# Fitting an antibody around a helical phenylalanine

A phenylalanine on a helix of a bacterial nucleotidyltransferase family protein marks the site for this antibody Fv, offering both a greasy ring and a polar backbone. All structures here, and every gain, loss or tie, are computed rather than measured.

Target sequence: MALQADFRDLLEVFDEEGVEYLLIGGYAVAFHARPRMTKDLDLWIAASATNRSRVERALVRFGAPSKIIETFRGAAIDEIVYIGSPPVRVDLLQQIPGIEFEEAYGRRLAGQWEGVPVSVISREDLIRAKRAAGRPQDLLDAEILEKLG

Starting heavy and light chains: VH: DVQLQESGPSLVKPSQTLSLTCSVTGDSVTKDKWSWIRKFPGNRLEYMGYVILEGMTLYNPSLKSRISITRDTSKNQYYLDLNSVTTEDTATYYCANLQNGYWGQGTLVTVSA VL: DIVLTQSPATLSVTPGNSVSLSCRASQSVGSLLHWYQQKSHESPRLLIKYASELHSGIPSRFRGRGRGTRFRLSINSVETEDFGMYFCQQSWDAYTTFGGGTKLEIK

In silico complex, binder last:
Amino acid sequence: MALQADFRDLLEVFDEEGVEYLLIGGYAVAFHARPRMTKDLDLWIAASATNRSRVERALVRFGAPSKIIETFRGAAIDEIVYIGSPPVRVDLLQQIPGIEFEEAYGRRLAGQWEGVPVSVISREDLIRAKRAAGRPQDLLDAEILEKLG
Amino acid sequence: DVQLQESGPSLVKPSQTLSLTCSVTGDSVTKDKWSWIRKFPGNRLEYMGYVILEGMTLYNPSLKSRISITRDTSKNQYYLDLNSVTTEDTATYYCANLQNGYWGQGTLVTVSA
Amino acid sequence: DIVLTQSPATLSVTPGNSVSLSCRASQSVGSLLHWYQQKSHESPRLLIKYASELHSGIPSRFRGRGRGTRFRLSINSVETEDFGMYFCQQSWDAYTTFGGGTKLEIK
Repeated sequence: MALQADFRDLLEVFDEEGVEYLLIGGYAVAFHARPRMTKDLDLWIAASATNRSRVERALVRFGAPSKIIETFRGAAIDEIVYIGSPPVRVDLLQQIPGIEFEEAYGRRLAGQWEGVPVSVISREDLIRAKRAAGRPQDLLDAEILEKLG
Repeated sequence: DVQLQESGPSLVKPSQTLSLTCSVTGDSVTKDKWSWIRKFPGNRLEYMGYVILEGMTLYNPSLKSRISITRDTSKNQYYLDLNSVTTEDTATYYCANLQNGYWGQGTLVTVSA
Repeated sequence: DIVLTQSPATLSVTPGNSVSLSCRASQSVGSLLHWYQQKSHESPRLLIKYASELHSGIPSRFRGRGRGTRFRLSINSVETEDFGMYFCQQSWDAYTTFGGGTKLEIK
């Protein structure tokens, strides 16, 4: 499917460039608990200068529009960078309230998507992130993660 | 009614790849988690891994990239490949959907010269 | 890895009596602890899911309880068909693990 192929292709280039990231959001909830419909691919990237350079190289190889790459270069740590549009949208985040990236990265799960390595946030860290975010859907996700799996 | 059935060789030589098929009827392999579990002599169960939504997989780290779980949605089947087997891989292999309690009948695979 | 330790390893009981089986987790698994029965030459059979939910078709003499790191499976008035192996399994960690099992045998 073209939707899954775009996500897979981006993750493949991220792996090849050595990008440090964690899969979060709806796909991570589905990974840990029961599968549910989700649309966006949410990726939390390390904010180090080294990793940001790796992300830029990956975006070039992926074929992202130069405007998107420029937006990424100029993004503040608290800005979300969107690549594409629904139903094929990737969200790049540099921070998650309540957790430090390096600690969460150390607890990551090593999954795969059709042979491509995927770094997935741990259940515990995902629950922490959802509770820190505190929106109604986030609290529902946290409850699901605590009670289903 | 959901039924799972393992099929594949009962004897595999050391260093070869163990390949098994799980045929699923009554439910779609595109939904839920679909797992492989094995039972060693002495009644020890080991969870090997699963495939889930969009073809994502997670594998037991003890299998160190020897394992591959794939699926064919057109046949409603999923597969186990375990590379470079040794006699320590001799076990009864089960396919399962643990969330709903569905298990195949199990197939004994012996690894022997 | 979350290690599940089951005790006792073997439990001998006269039919009609009641028993309780223990499963301890090396770290909290919340309520994501499940119980299976496996008889000789059969596939595992899900008895209890999420610590205390009786699976469809399982007799009410089976009861699960617990949360966190300590779980128990109770069988009231054991019947002859209940003899066999019992395993706990946690699904809190995506790297799912099973306990070593308890053998329930006739006294």

Numbering is sequential along each chain. The heavy-chain CDR-H2 loop covers that phenylalanine, target Phe31, and reaches the strand bearing target Gln112 and Trp113. The light chain meets target Arg123, Glu124 and the C-terminal residues. Each mutant is built on, and compared with, the best sequence so far, called the working design.

## 1. Heavy-chain Ile52Val and Gly55Arg

Together, these mutations are predicted to be harmful. The shorter Val52 still touches target Pro35 but no longer reaches Phe31. Arg55 keeps the backbone hydrogen bond to target Glu114 and adds a salt bridge, which apparently cannot offset the lost packing, though neither mutation is tested alone. The starting sequence remains the working design.

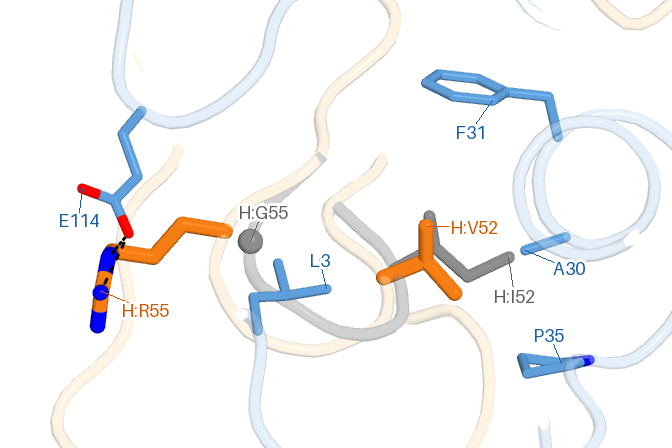
Heavy-chain Ile52Val and Gly55Arg near target Phe31, Pro35 and Glu114, with old side chains gray, new ones orange and target residues blue. Throughout, dashed lines are the polar contacts of just the one model drawn; the description keeps to bonds found in a majority of the models.

## 2. Heavy-chain Ile52Phe

This mutation is predicted to be helpful. Like isoleucine, the ring contacts target Phe31 and Pro35, but it also reaches Ala30, probably covering this nonpolar patch more fully. Nearby, heavy-chain Lys33 gains hydrogen bonds to the backbone of target Ala30 and Ala33. Although some light-chain contacts lapse, Phe52 is carried forward.

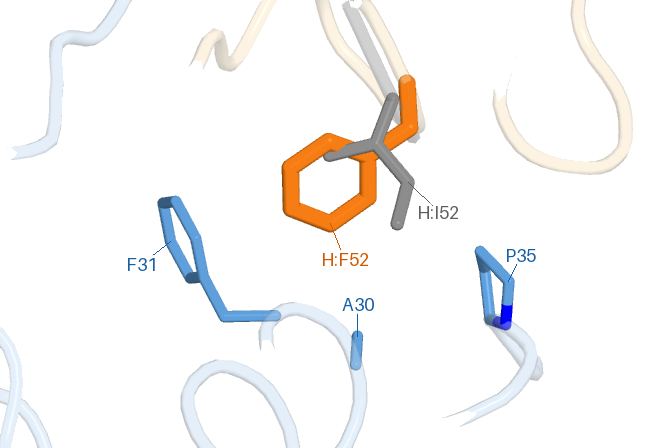
Heavy-chain Ile52Phe beside target Ala30, Phe31 and Pro35.

## 3. Heavy-chain Phe52Met and Gly55Glu

The prediction for this pair is helpful. Flexible Met52 covers the same target residues as the ring did. Glu55 preserves glycine's backbone hydrogen bond and adds side-chain contact with target Glu114, despite their like charges. The contacts do not reveal which mutation matters, and both enter the working design.

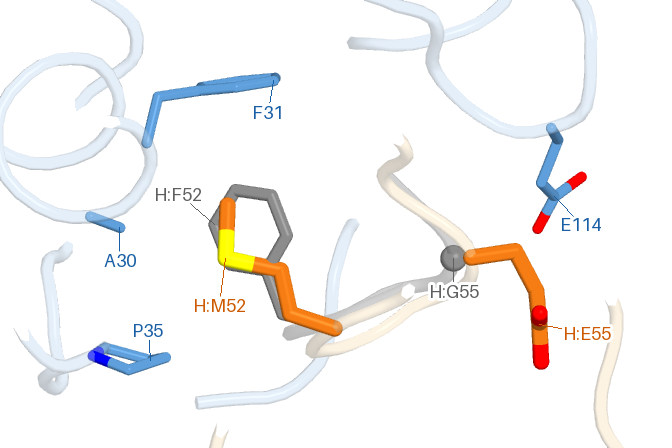
Heavy-chain Phe52Met and Gly55Glu with target Ala30, Phe31, Pro35 and Glu114.

## 4. Heavy-chain Thr57Gln and light-chain Ala94Tyr

This mutant is predicted to be very harmful. Beforehand, heavy-chain Thr57 pairs its backbone with target Gln112, while light-chain Ala94 just grazes target Phe31, His32 and Leu109. Afterward, the antibody cannot be placed reliably. Either larger side chain might crowd the interface, and both are dropped.

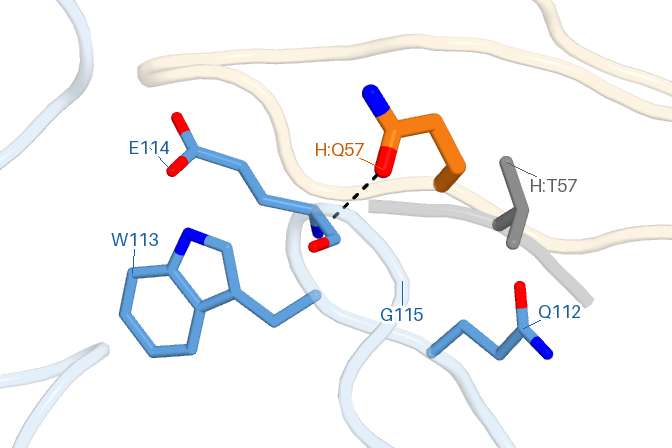
Heavy-chain Thr57Gln near target Gln112, Trp113 and Glu114.

## 5. Heavy-chain Leu53Ile

The swap is predicted to be harmless, leaving the design about level. Both isomers rest against target Pro35, so moving the branch point seems to matter little. The working design keeps Leu53.

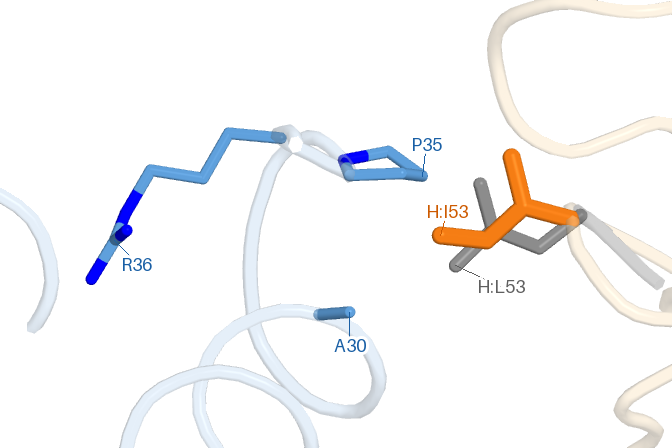
Heavy-chain Leu53Ile beside target Ala30, Pro35 and Arg36.

## 6. Light-chain Tyr50Gly

Removing this ring is predicted to be harmless. Tyrosine leans on target Leu148, whereas glycine makes no lasting contact, suggesting that this patch near the target's C-terminus contributes little. With nothing gained overall, Tyr50 stays.

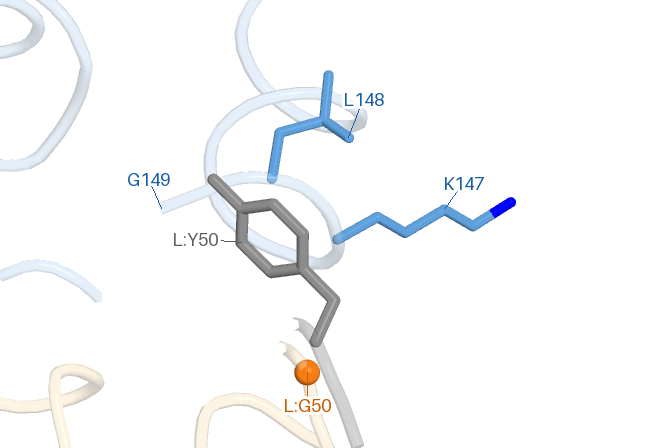
Light-chain Tyr50Gly near target Lys147, Leu148 and Gly149.

## 7. Heavy-chain Thr57Leu

On its own, this mutation is predicted to be severely harmful. The complex, with its backbone hydrogen bond from Thr57 to target Gln112, gives way to an uncertain placement. Threonine is small, polar and beta-branched, and may hold the loop in a strand-like shape that neither leucine nor glutamine supports as well. Thr57 is retained.

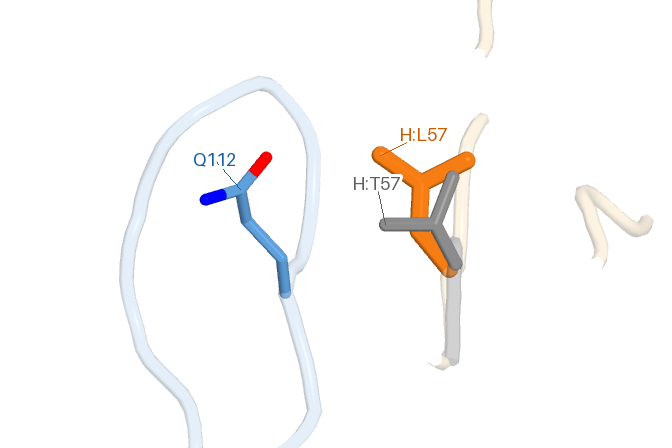
Heavy-chain Thr57Leu opposite target Gln112.

## 8. Heavy-chain Leu53Met and light-chain Gly30Arg

In combination, these are predicted to be helpful. The longer heavy-chain Met53 keeps leucine's contact with target Pro35 and extends to Tyr27. Light-chain Arg30, replacing a glycine with no stable contact, forms salt bridges with target Glu124 and Glu146. Added nonpolar packing and complementary charge are both plausible causes, and both mutations are adopted.

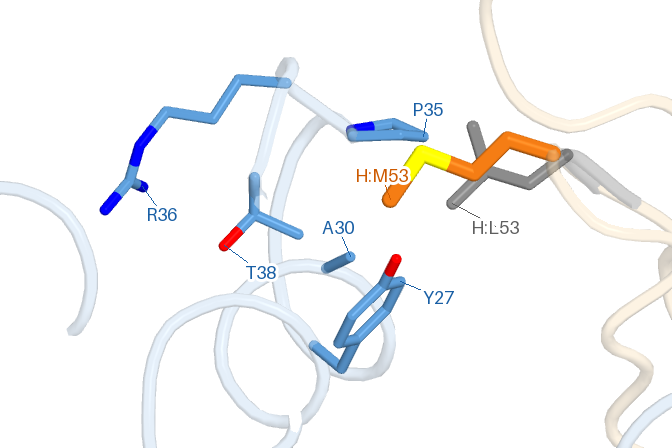
Heavy-chain Leu53Met among target Tyr27, Ala30, Pro35 and Arg36.

## 9. Heavy-chain Met52Leu and Gln99Gly

The pair is predicted to be strongly harmful. Leu52 holds on to target Ala30 and Pro35 but loses Phe31. Gly99 gives up glutamine's contact with target Arg34, and heavy-chain Asn100 loses its hydrogen bond to that same arginine. Either site could be responsible, and the working design is unchanged.

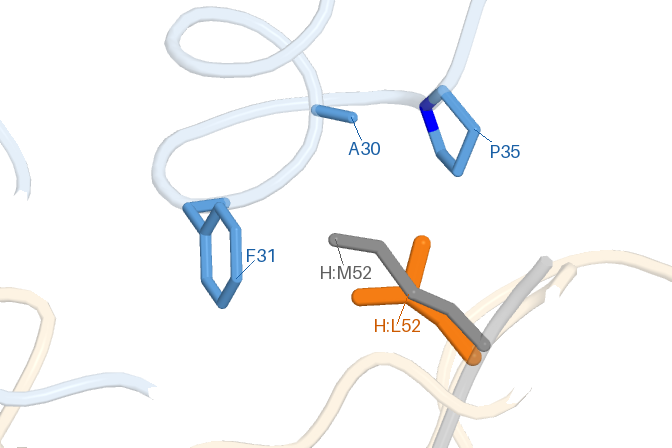
Heavy-chain Met52Leu beside target Ala30, Phe31 and Pro35.

## 10. Heavy-chain Met52Phe and Gln99Gly

A strongly harmful effect is predicted here. Phe52 contacts target Ala30 and Phe31 but misses Pro35, and Gly99 again lets go of target Arg34. Because phenylalanine served well earlier, suspicion falls on the shared Gln99Gly, which also may loosen CDR-H3, though it is never isolated. Neither mutation is kept.

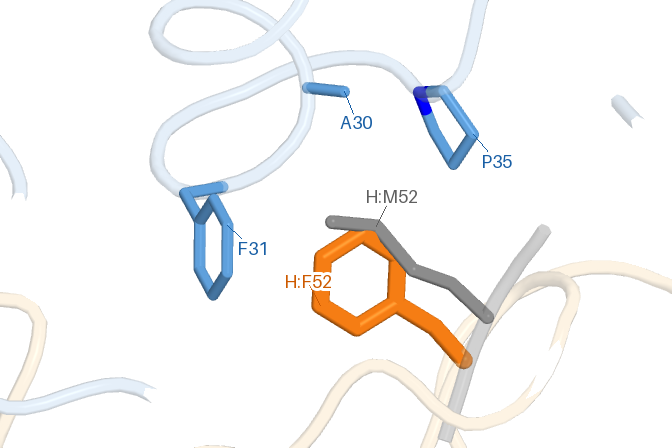
Heavy-chain Met52Phe with target Ala30, Phe31 and Pro35.

## 11. Heavy-chain Glu54Tyr

This mutation is predicted to be harmless, with no clear gain. Tyrosine keeps the packing against target Gln4 and Trp113 and adds Tyr27, but the backbone hydrogen bond to Trp113 disappears. The changes may roughly cancel, and Glu54 remains.

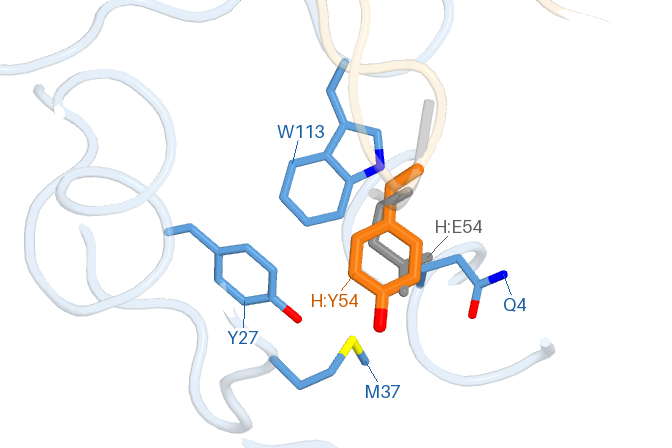
Heavy-chain Glu54Tyr among target Gln4, Tyr27 and Trp113.

## 12. Heavy-chain Tyr50Asn and Thr57His

These mutations are predicted to be highly harmful. Asn50, much shorter than tyrosine, loses the hydrogen bond to the backbone of target Phe31, and heavy-chain Met52 slips off target Pro35. His57 does preserve the backbone bond to target Gln112. That points toward position 50, but earlier results at 57 leave both suspect, and the mutant is discarded.

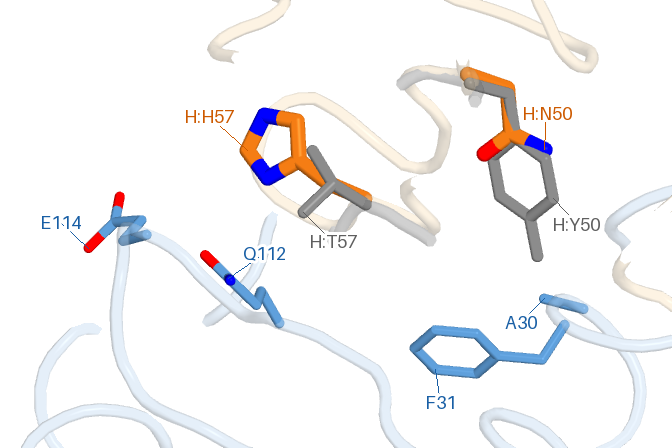
Heavy-chain Tyr50Asn and Thr57His with target Phe31 and Gln112.

## 13. Heavy-chain Tyr50Asn and light-chain Tyr95Thr

Replacing both tyrosines is predicted to be very harmful. Heavy-chain Asn50 again fails to reach target Phe31. Light-chain Thr95 loses both the packing on target Leu109 and the hydrogen bond to the Ala110 backbone. Short polar side chains probably cannot span these gaps, though their shares of the damage are unknown. Both tyrosines stay.

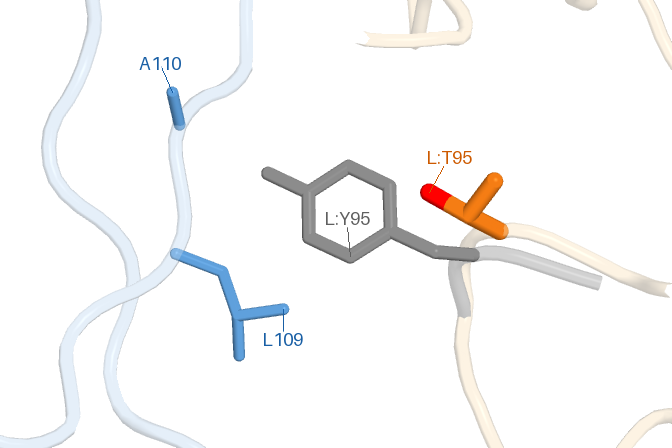
Light-chain Tyr95Thr near target Leu109 and Ala110.

## 14. Heavy-chain Leu58Lys and light-chain Tyr95Arg

For this mutant, the prediction is severely harmful. Heavy-chain Leu58 and light-chain Tyr95 both lie against target Leu109, and their replacement leaves no dependable model of the complex. Crowding positive charges around a leucine is a likely problem. The working design stands.

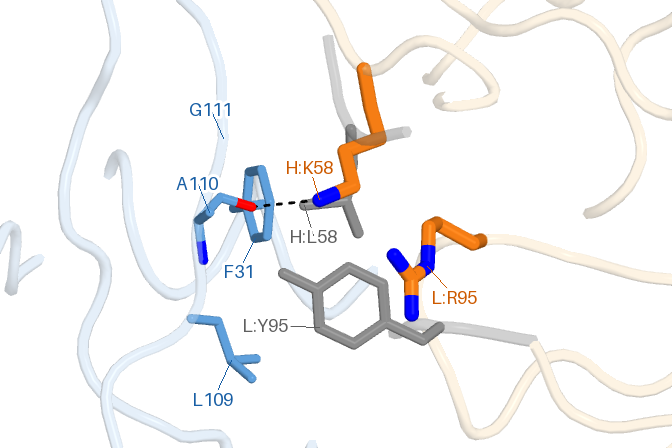
Heavy-chain Leu58Lys and light-chain Tyr95Arg near target Phe31, Leu109 and Ala110.

## 15. Heavy-chain Tyr50Arg and light-chain Arg30His

The combination is predicted to be highly harmful. Heavy-chain Arg50 keeps the hydrogen bond to the target Phe31 backbone, yet neighboring heavy-chain contacts with target Tyr27 and Pro35 fade. Light-chain His30, shorter and mostly uncharged, only touches target Glu146, forfeiting the salt bridges to it and Glu124. Both changes may contribute, and neither is adopted.

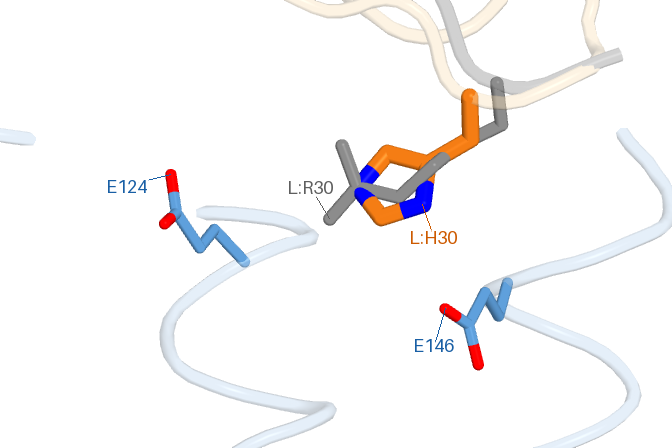
Light-chain Arg30His beside target Glu124 and Glu146.

## The resulting design

The best design is mutant 8, which carries heavy-chain Ile52Met, Leu53Met and Gly55Glu plus light-chain Gly30Arg. It is predicted to be far better than the start, with a confidently modelled interface.

Final heavy and light chains: VH: DVQLQESGPSLVKPSQTLSLTCSVTGDSVTKDKWSWIRKFPGNRLEYMGYVMMEEMTLYNPSLKSRISITRDTSKNQYYLDLNSVTTEDTATYYCANLQNGYWGQGTLVTVSA VL: DIVLTQSPATLSVTPGNSVSLSCRASQSVRSLLHWYQQKSHESPRLLIKYASELHSGIPSRFRGRGRGTRFRLSINSVETEDFGMYFCQQSWDAYTTFGGGTKLEIK

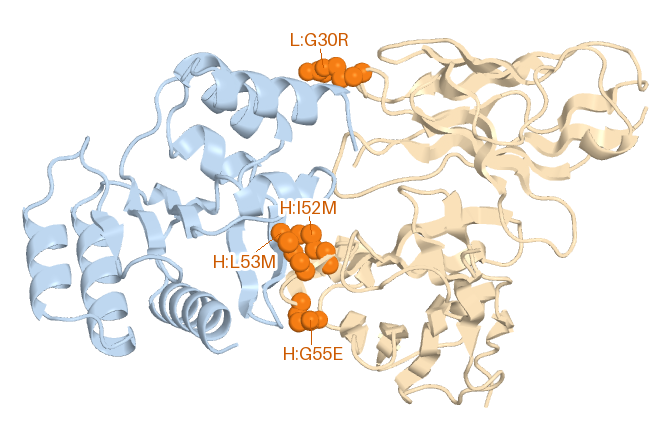
The final complex, with the target pale blue, the antibody pale orange and side chains that differ from the start as orange spheres.

## What this target wants

The predictions favor broad nonpolar coverage of target Tyr27, Ala30, Phe31 and Pro35, supplied by heavy-chain methionines at 52, 53 and 56. Heavy-chain Lys33 and Tyr50 hydrogen-bond to the target backbone there, while heavy-chain Gln99 and Asn100 engage target Arg34. Along target Gln112 to Glu114, the models favor backbone pairing, with threonine at heavy-chain 57.

Target Leu109 appears to suit uncharged, bulky partners such as heavy-chain Leu58 and light-chain Tyr95. Target Glu124 and Glu146 are matched by light-chain Arg30, next to the packing of light-chain Trp92. Light-chain 50 and heavy-chain 54 look more tolerant.

Replacing heavy-chain Thr57 is the clearest thing to avoid. Evidence from paired mutations also argues against shortening heavy-chain 52, replacing heavy-chain Tyr50 or light-chain Tyr95, putting glycine at heavy-chain 99, or placing positive charge against target Leu109.